Client: The target is an AMP-binding enzyme C-terminal domain-containing protein from Glycomyces.

Target sequence: MVPIAAVETVLTQYGPIREAAVFPVPDNRVGEEIAVAIVADRPLDEDRLLRYLLPRLRPQYVPRRLYVLDELPRTRKGTVARHLLWRLTTEETSANDRA

Starting antibody Fv, with heavy (HC) and light (LC) chains each numbered sequentially: VH: QVQLQESGPGLVKPSETLSLTCTVSGGSISGGRHKWGWIRQPPGKGLEWIGSIFLNVLTSYNPSLKSRVTISVDTSKNQFSLKMNSMTAADTAVYYCARSQPRPSRYGVIYLLSAFDYWGQGTLVTVSS VL: QSALTQPPSVSGAPGQRVAISCTGSSADIGDNNYVHWYQQLPRTAPKLLIYGNNKRPSGVPDRFSGSQSGTSASLVITGLQPEDEADYFCQSYLRFRRRLVFGTGTKVTVL

The predicted pose of the binder on its target:
Amino acid sequence: MVPIAAVETVLTQYGPIREAAVFPVPDNRVGEEIAVAIVADRPLDEDRLLRYLLPRLRPQYVPRRLYVLDELPRTRKGTVARHLLWRLTTEETSANDRA
Amino acid sequence: QVQLQESGPGLVKPSETLSLTCTVSGGSISGGRHKWGWIRQPPGKGLEWIGSIFLNVLTSYNPSLKSRVTISVDTSKNQFSLKMNSMTAADTAVYYCARSQPRPSRYGVIYLLSAFDYWGQGTLVTVSS
Amino acid sequence: QSALTQPPSVSGAPGQRVAISCTGSSADIGDNNYVHWYQQLPRTAPKLLIYGNNKRPSGVPDRFSGSQSGTSASLVITGLQPEDEADYFCQSYLRFRRRLVFGTGTKVTVL
């Protein structure tokens, strides 16, 4: 079980990140890997972010994919629409891309 | 190969609403990594971004046009659309639909660049009484 | 500011080098955003020529290059060819303001 709230809390405590939404992504090798969609108020230094996350999260909970968005999708109730975020992992593909 | 094609009326009367549709072929609009945008170009002039839509629901609009523009997606038809209210002669332009492309990075961070890699052929919309 | 500033025209003979500037305020071009470039042949849709300041899409010749410094960006065409005669537009995207701005456009003439 991915501790979603704990991972999101660690992410939002990193200064530039205002919002974070963790979502699982199917992975053939490990069953599921972790992705995150984030909204940041200034550019991210990827190396600094990784150095921040590694001592604060177990290795299996460090997100492998980060999607920097302008805003998170929300339901009419105002909660994050996590089910829409999985579309970020779906690429428009030709037959060649799938082989 | 992905292709985009605009359709809609070529003539609109002043104060009426423009309605354009962009049909995507050779790929799916449901993919989540692309923004889908509308850009216009008055005859002999430069390009003006109207707005974009992402994840079928997240819209961004040019602030100067925002009050009269709506962009939406119909995934069942593989289309996205532009509605623009209160048209005037100043809105006469060629209207393009376009797709943006993401930027991957070393850590796996993916940025939405809003660089438009595929464009439709464009459709002239004239606003005249 | 509603548009990035470009020279209205530049010209060169075949084989020569031409450069097109794209200038904005620090709100429009800076270290934290990217500049993209488009080529528009007469009566056609724009075509993406350079993205992310300096990257070429597949199929774009290496005689086209881009750079960005400060509040300015530049497109350089080396070895100018007759088919390079077109309009060129820069574009910035201000991710934090969710605003997309095109340049005023530059006509390249091959003499």

Consultant: Every structure here, like every gain, loss or tie, is a computational estimate rather than a measurement.

Client: What does LC F96N do?

Consultant: Predicted affinity stays about level. LC F96 lies against target D41, while asparagine finds no lasting partner, suggesting that this ring contributes little. The starting design remains the incumbent.

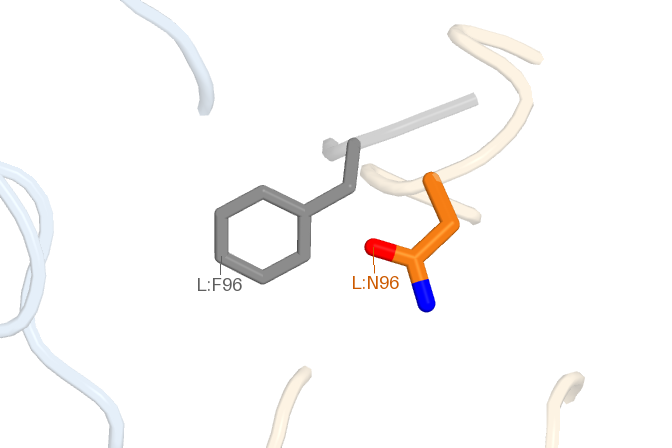
LC F96N, with no target residue near enough to draw; close-ups show old side chains in gray, new ones in orange and target residues in blue. The close-ups each come from a single predicted structure, whose polar contacts are dashed; the discussion ignores those that don't recur across predictions.

Client: What about HC Y111T with LC F96S?

Consultant: The pair ranks about the same and is not kept. Threonine preserves the tyrosine's contact with target V68, while serine lets go of target D41. HC S114 gains a hydrogen bond to target D70, but HC G32 loses its backbone bond to target R87, so the changes may offset each other.

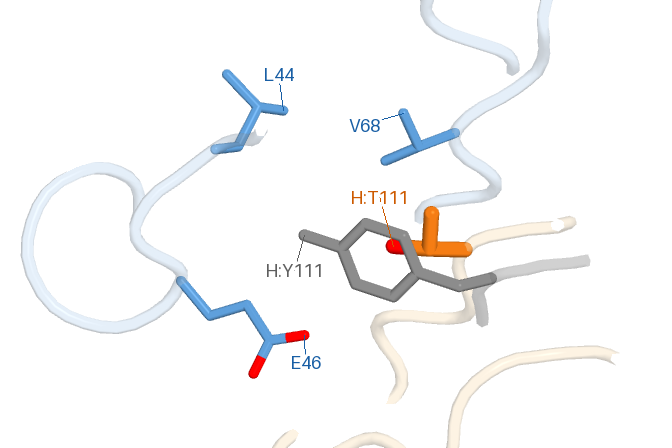
HC Y111T with target L44, E46 and V68.

Client: How do HC G31K and HC S60I fare together?

Consultant: Computed binding goes down, and both are dropped. The lysine rests on target T90, which glycine only grazes, and isoleucine brushes target D70 where serine has no regular partner. Elsewhere, HC R106 loses its salt bridge to target D47, which may outweigh those additions.

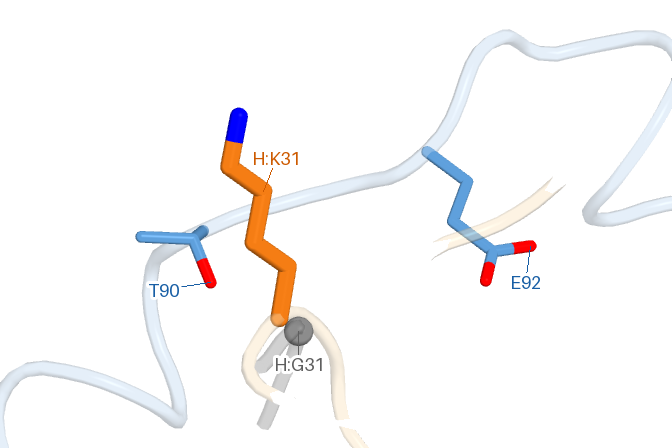
HC G31K with target T90 and E92.

Client: And HC V109T with LC Y93N?

Consultant: That gives a large predicted gain and becomes the incumbent. In CDR-H3, threonine keeps valine's contacts with target E46 and L66 and adds a hydrogen bond to E46. A hydroxyl on a similarly shaped side chain plausibly suits this partly charged spot. LC N93 stays against target D70 without the tyrosine's hydrogen bond. The antibody also resettles, bringing HC L55 and L58 onto target L84. Neither mutation can take the credit alone.

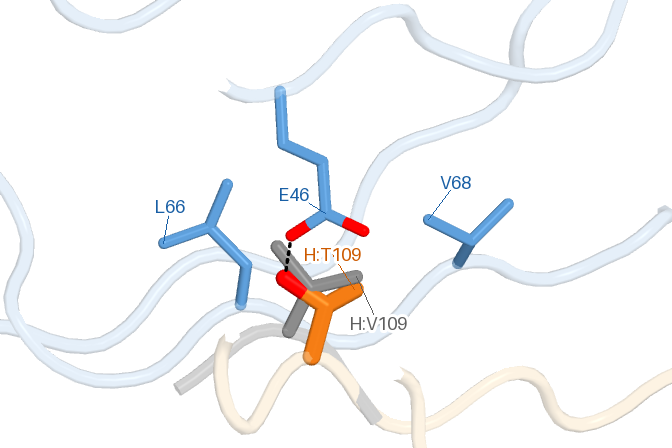
HC V109T with target E46, L66 and V68.

Client: What happens with HC S60H?

Consultant: Predicted affinity falls sharply, so serine stays. Histidine hydrogen-bonds to target E71, which serine only skims, but the binding position moves and HC L55 and L58 leave target L84. The new bond seems to come at the expense of more valuable hydrophobic packing.

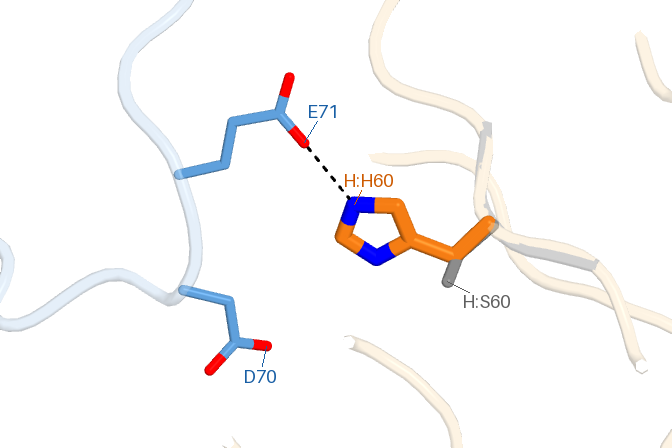
HC S60H with target D70 and E71, the old binder overlaid on the new pose.

Client: How about HC Y111E with HC S114H?

Consultant: They come out far behind in the prediction and are set aside. Glutamate hardly reaches target V68, which the tyrosine covers, and its charge may be unwelcome near target E46. Histidine retains a hydrogen bond to target D70, but the backbone bond made by HC S114 disappears. The antibody moves, giving up its contacts with target L84 and bringing HC R33 near the similarly charged target R65.

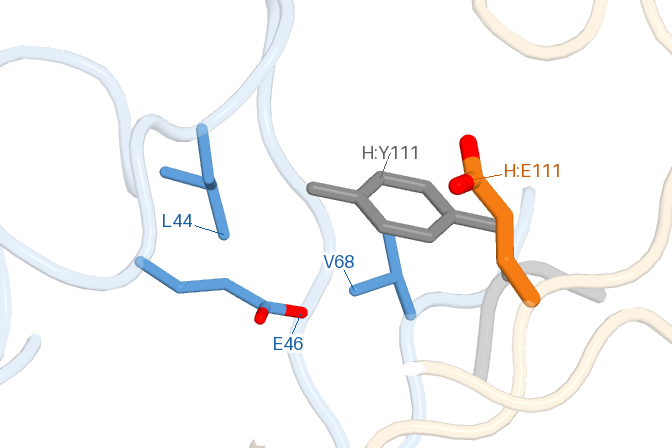
HC Y111E with target L44, E46 and V68.

Client: What does HC T109Q do?

Consultant: It causes a large predicted loss, and threonine is retained. HC T109 fits against target E46 and L66, whereas the glutamine variant yields no reliable complex to inspect. Since valine and threonine both fit, I infer that this site prefers a compact, branched side chain to a long, flexible one.

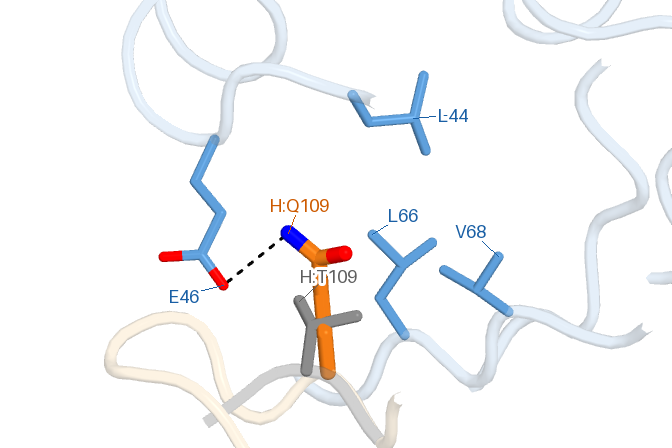
HC T109Q with target L44, E46, L66 and V68.

Client: And HC F54I with HC Y107A?

Consultant: The pair ranks far lower and is discarded. In the incumbent, HC F54 sits against target P73 and L88, while HC Y107 lies along target E46 and D47, hydrogen-bonding to the latter. Removing both rings probably weakens separate anchors, but the variant's placement is too uncertain to tell which matters more.

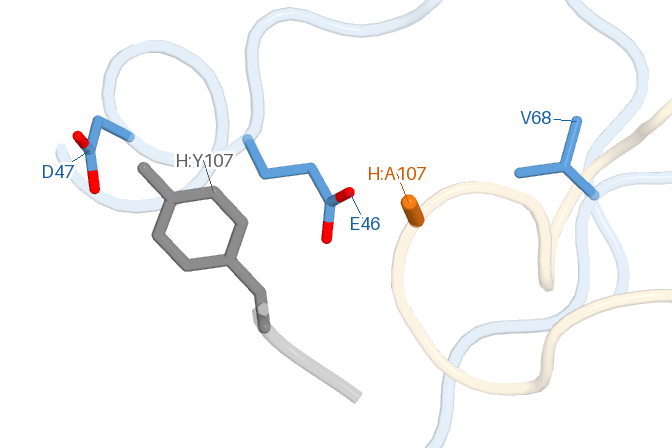
HC Y107A with target E46, D47 and V68, the variant overlaid on the earlier design's pose.

Client: What about HC V57E?

Consultant: Computed binding goes up, making this the incumbent. Valine in CDR-H2 only grazes target L84 and R87. Glutamate lies against L84 and forms a salt bridge with R87, so its length and charge both appear to suit this helix. Farther off, HC R106 regains its salt bridge to target D47, and HC G108 bonds to the backbone of target L66. HC T109 loses its hydrogen bond to target E46, so that bond looks dispensable.

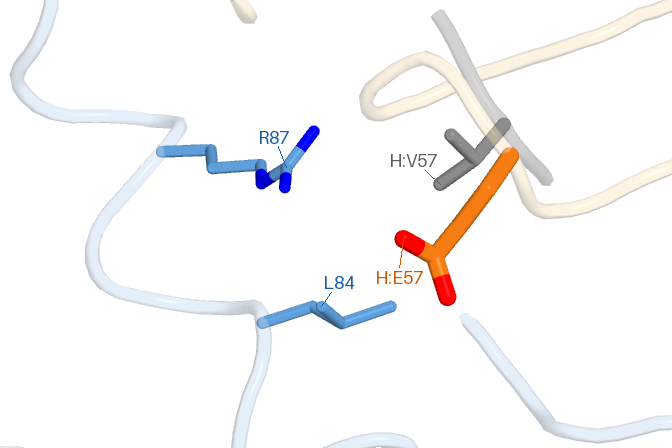
HC V57E with target L84 and R87.

Client: How do HC Y111V and LC N93Y fare?

Consultant: Predicted affinity drops steeply, and neither is adopted. In this incumbent, HC Y111 touches target P43 and V68 and hydrogen-bonds to the backbone of target L44. Valine keeps only V68. The restored LC tyrosine adds a hydrogen bond to target E71, but HC R99 loses its salt bridge to target E92. The shorter reach at HC 111 is a plausible cause, though the LC mutation may contribute.

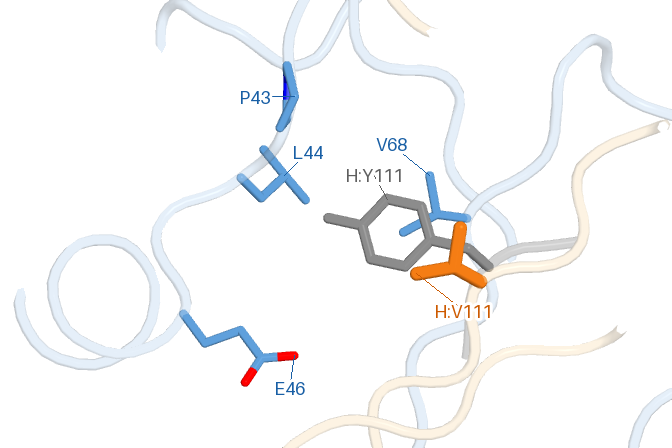
HC Y111V with target P43, L44, E46 and V68.

Client: And HC Y111N with LC D31G?

Consultant: The result is a large predicted loss, leaving the incumbent in place. Asparagine lacks the tyrosine's broad surface for target P43 and V68, and glycine removes the side chain that meets target D41. Either could matter, but no dependable binding arrangement emerges to show it.

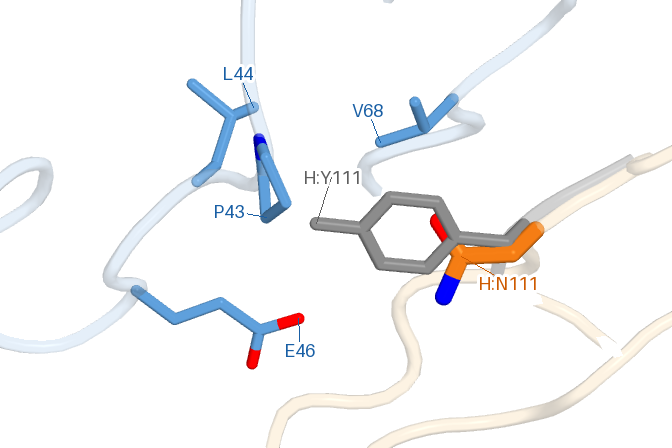
HC Y111N with target P43, L44, E46 and V68.

Client: What about HC P104A with HC Y111T?

Consultant: This variant ranks lower and is not carried forward. Alanine reaches target R98, where proline has no consistent contact. Threonine holds target V68 but gives up P43 and L44, and HC G108 loses its backbone bond to target L66. Y111T is part of a tie earlier, when the tyrosine contacts only V68, so it may now have more to lose. Removing proline could also loosen the loop.

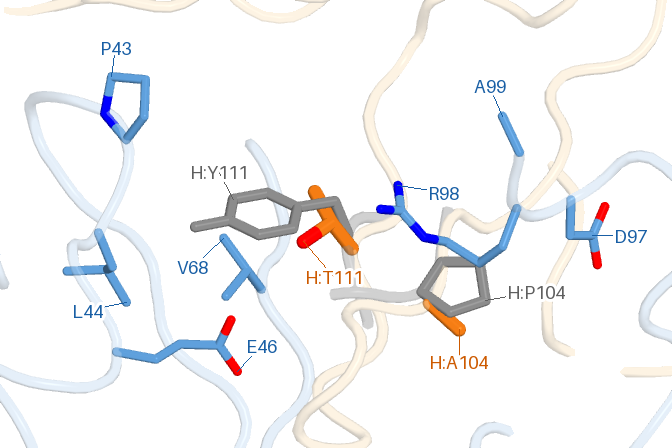
HC P104A and HC Y111T with target P43, L44, E46, V68, D97, R98 and A99.

Client: What does HC S28L do?

Consultant: Computed binding is essentially unchanged, so the incumbent stands. Serine in CDR-H1 brushes target E92, while leucine leans on target T93. A hydrophobic contact with this polar stretch near the target's end apparently adds little.

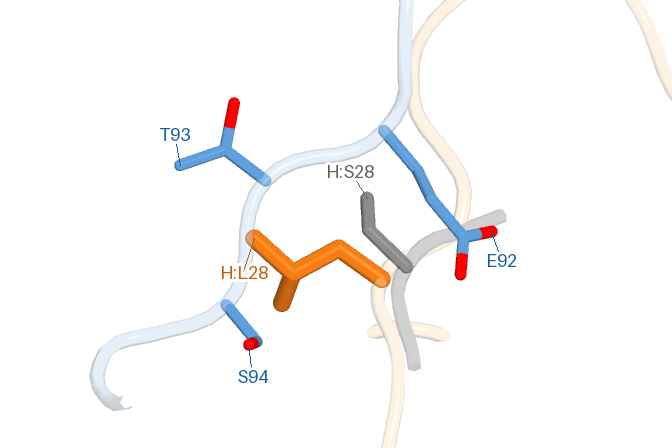
HC S28L with target E92, T93 and S94.

Client: How about HC F54L with HC Y111L?

Consultant: They rank far lower and are left out. HC F54 spans target L69, P73 and L88. Leucine is also hydrophobic, but lacks a flat ring and, at HC 111, cannot supply the hydroxyl for target L44. Those explanations are tentative because the prediction settles on no clear complex.

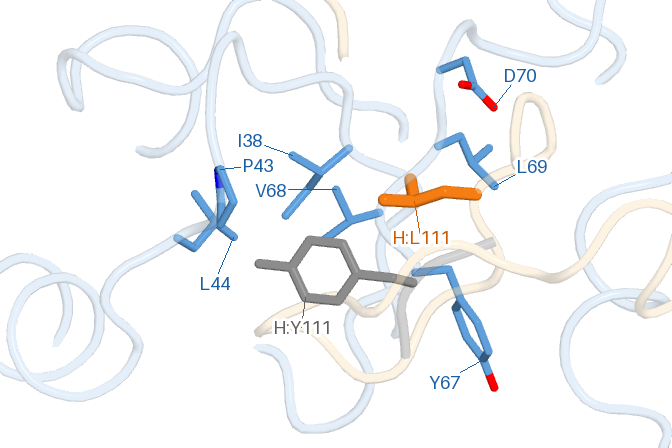
HC Y111L with target P43, L44, Y67 and V68 among its neighbors, the variant overlaid on the earlier design's pose.

Client: And HC G26H with HC L55K?

Consultant: Computed binding goes down sharply, and both are rejected. HC G26 has no regular target partner, whereas HC L55 nestles among target P73, L84, R87 and L88. Lysine would put a positive charge on a largely hydrophobic patch beside an arginine. That makes it the likelier cause, although the variant has no trustworthy placement and replacing glycine could also strain the backbone.

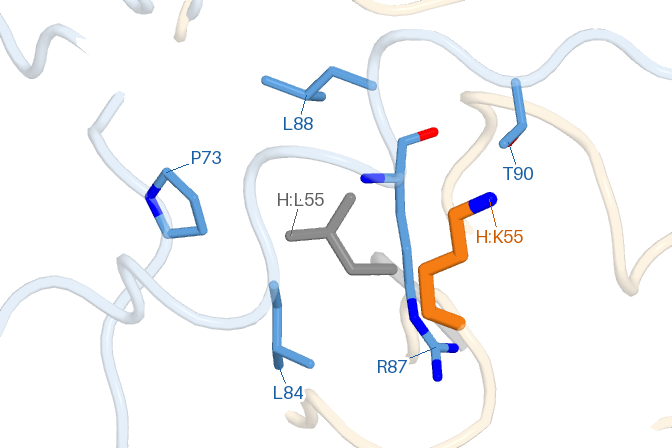
HC L55K with target P73, L84, R87, L88 and T90, the variant overlaid on the earlier design's pose.

Client: What happens with HC K35P and HC R106S?

Consultant: They come out far behind in the prediction and are not kept. HC K35 and R106 form salt bridges with target D70 and D47, respectively. Neither replacement is charged, and proline may also distort the antibody's strand. With no credible complex predicted, these effects cannot be separated.

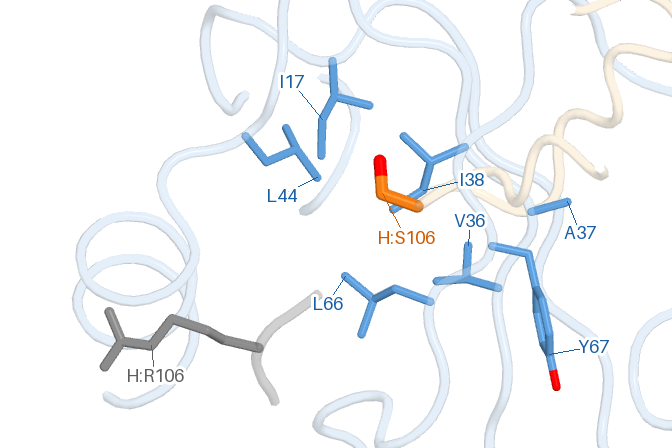
HC R106S with target I38, L44, L66 and Y67 among the residues drawn, the variant overlaid on the earlier design's pose.

Client: Which design is best overall?

Consultant: The one carrying HC V57E, HC V109T and LC Y93N. Its predicted affinity is far above that of the start, and its interface is modelled with confidence.

Final sequences: VH: QVQLQESGPGLVKPSETLSLTCTVSGGSISGGRHKWGWIRQPPGKGLEWIGSIFLNELTSYNPSLKSRVTISVDTSKNQFSLKMNSMTAADTAVYYCARSQPRPSRYGTIYLLSAFDYWGQGTLVTVSS VL: QSALTQPPSVSGAPGQRVAISCTGSSADIGDNNYVHWYQQLPRTAPKLLIYGNNKRPSGVPDRFSGSQSGTSASLVITGLQPEDEADYFCQSNLRFRRRLVFGTGTKVTVL

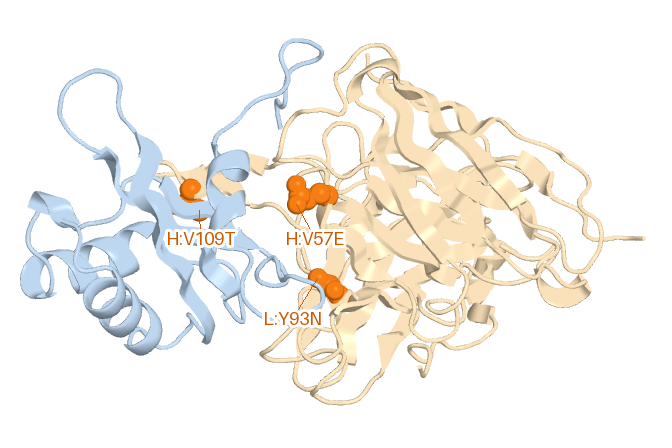
The final complex, with the target pale blue, the binder pale orange and side chains that differ from the start as orange spheres.

Client: What does this target want from a binder?

Consultant: The predictions favor a CDR-H3 that pairs its backbone with target L66 and V68, through HC G108, I110 and L112. Along that loop they favor a compact threonine at HC 109, tyrosine at HC 107 against target E46 and D47, and tyrosine at HC 111 reaching target P43 and L44.

The patch formed by target L69, P73, L84 and L88 suits the hydrophobic HC F54, L55 and L58. Around it and beyond, the favored design pairs opposite charges: HC E57 with target R87, HC K35 with target D70, HC R106 with target D47 and HC R99 with target E92. It has asparagine at LC 93, though that mutation's own contribution is unresolved.

The predictions argue against glutamine at HC 109 and bulk at HC 60. More tentatively, since these mutations come in pairs, they disfavor removing the aromatic anchors, putting a positive charge at HC 55 or giving up the salt bridges. An extra hydrogen bond appears to be a poor trade when it pulls the antibody away from target L84.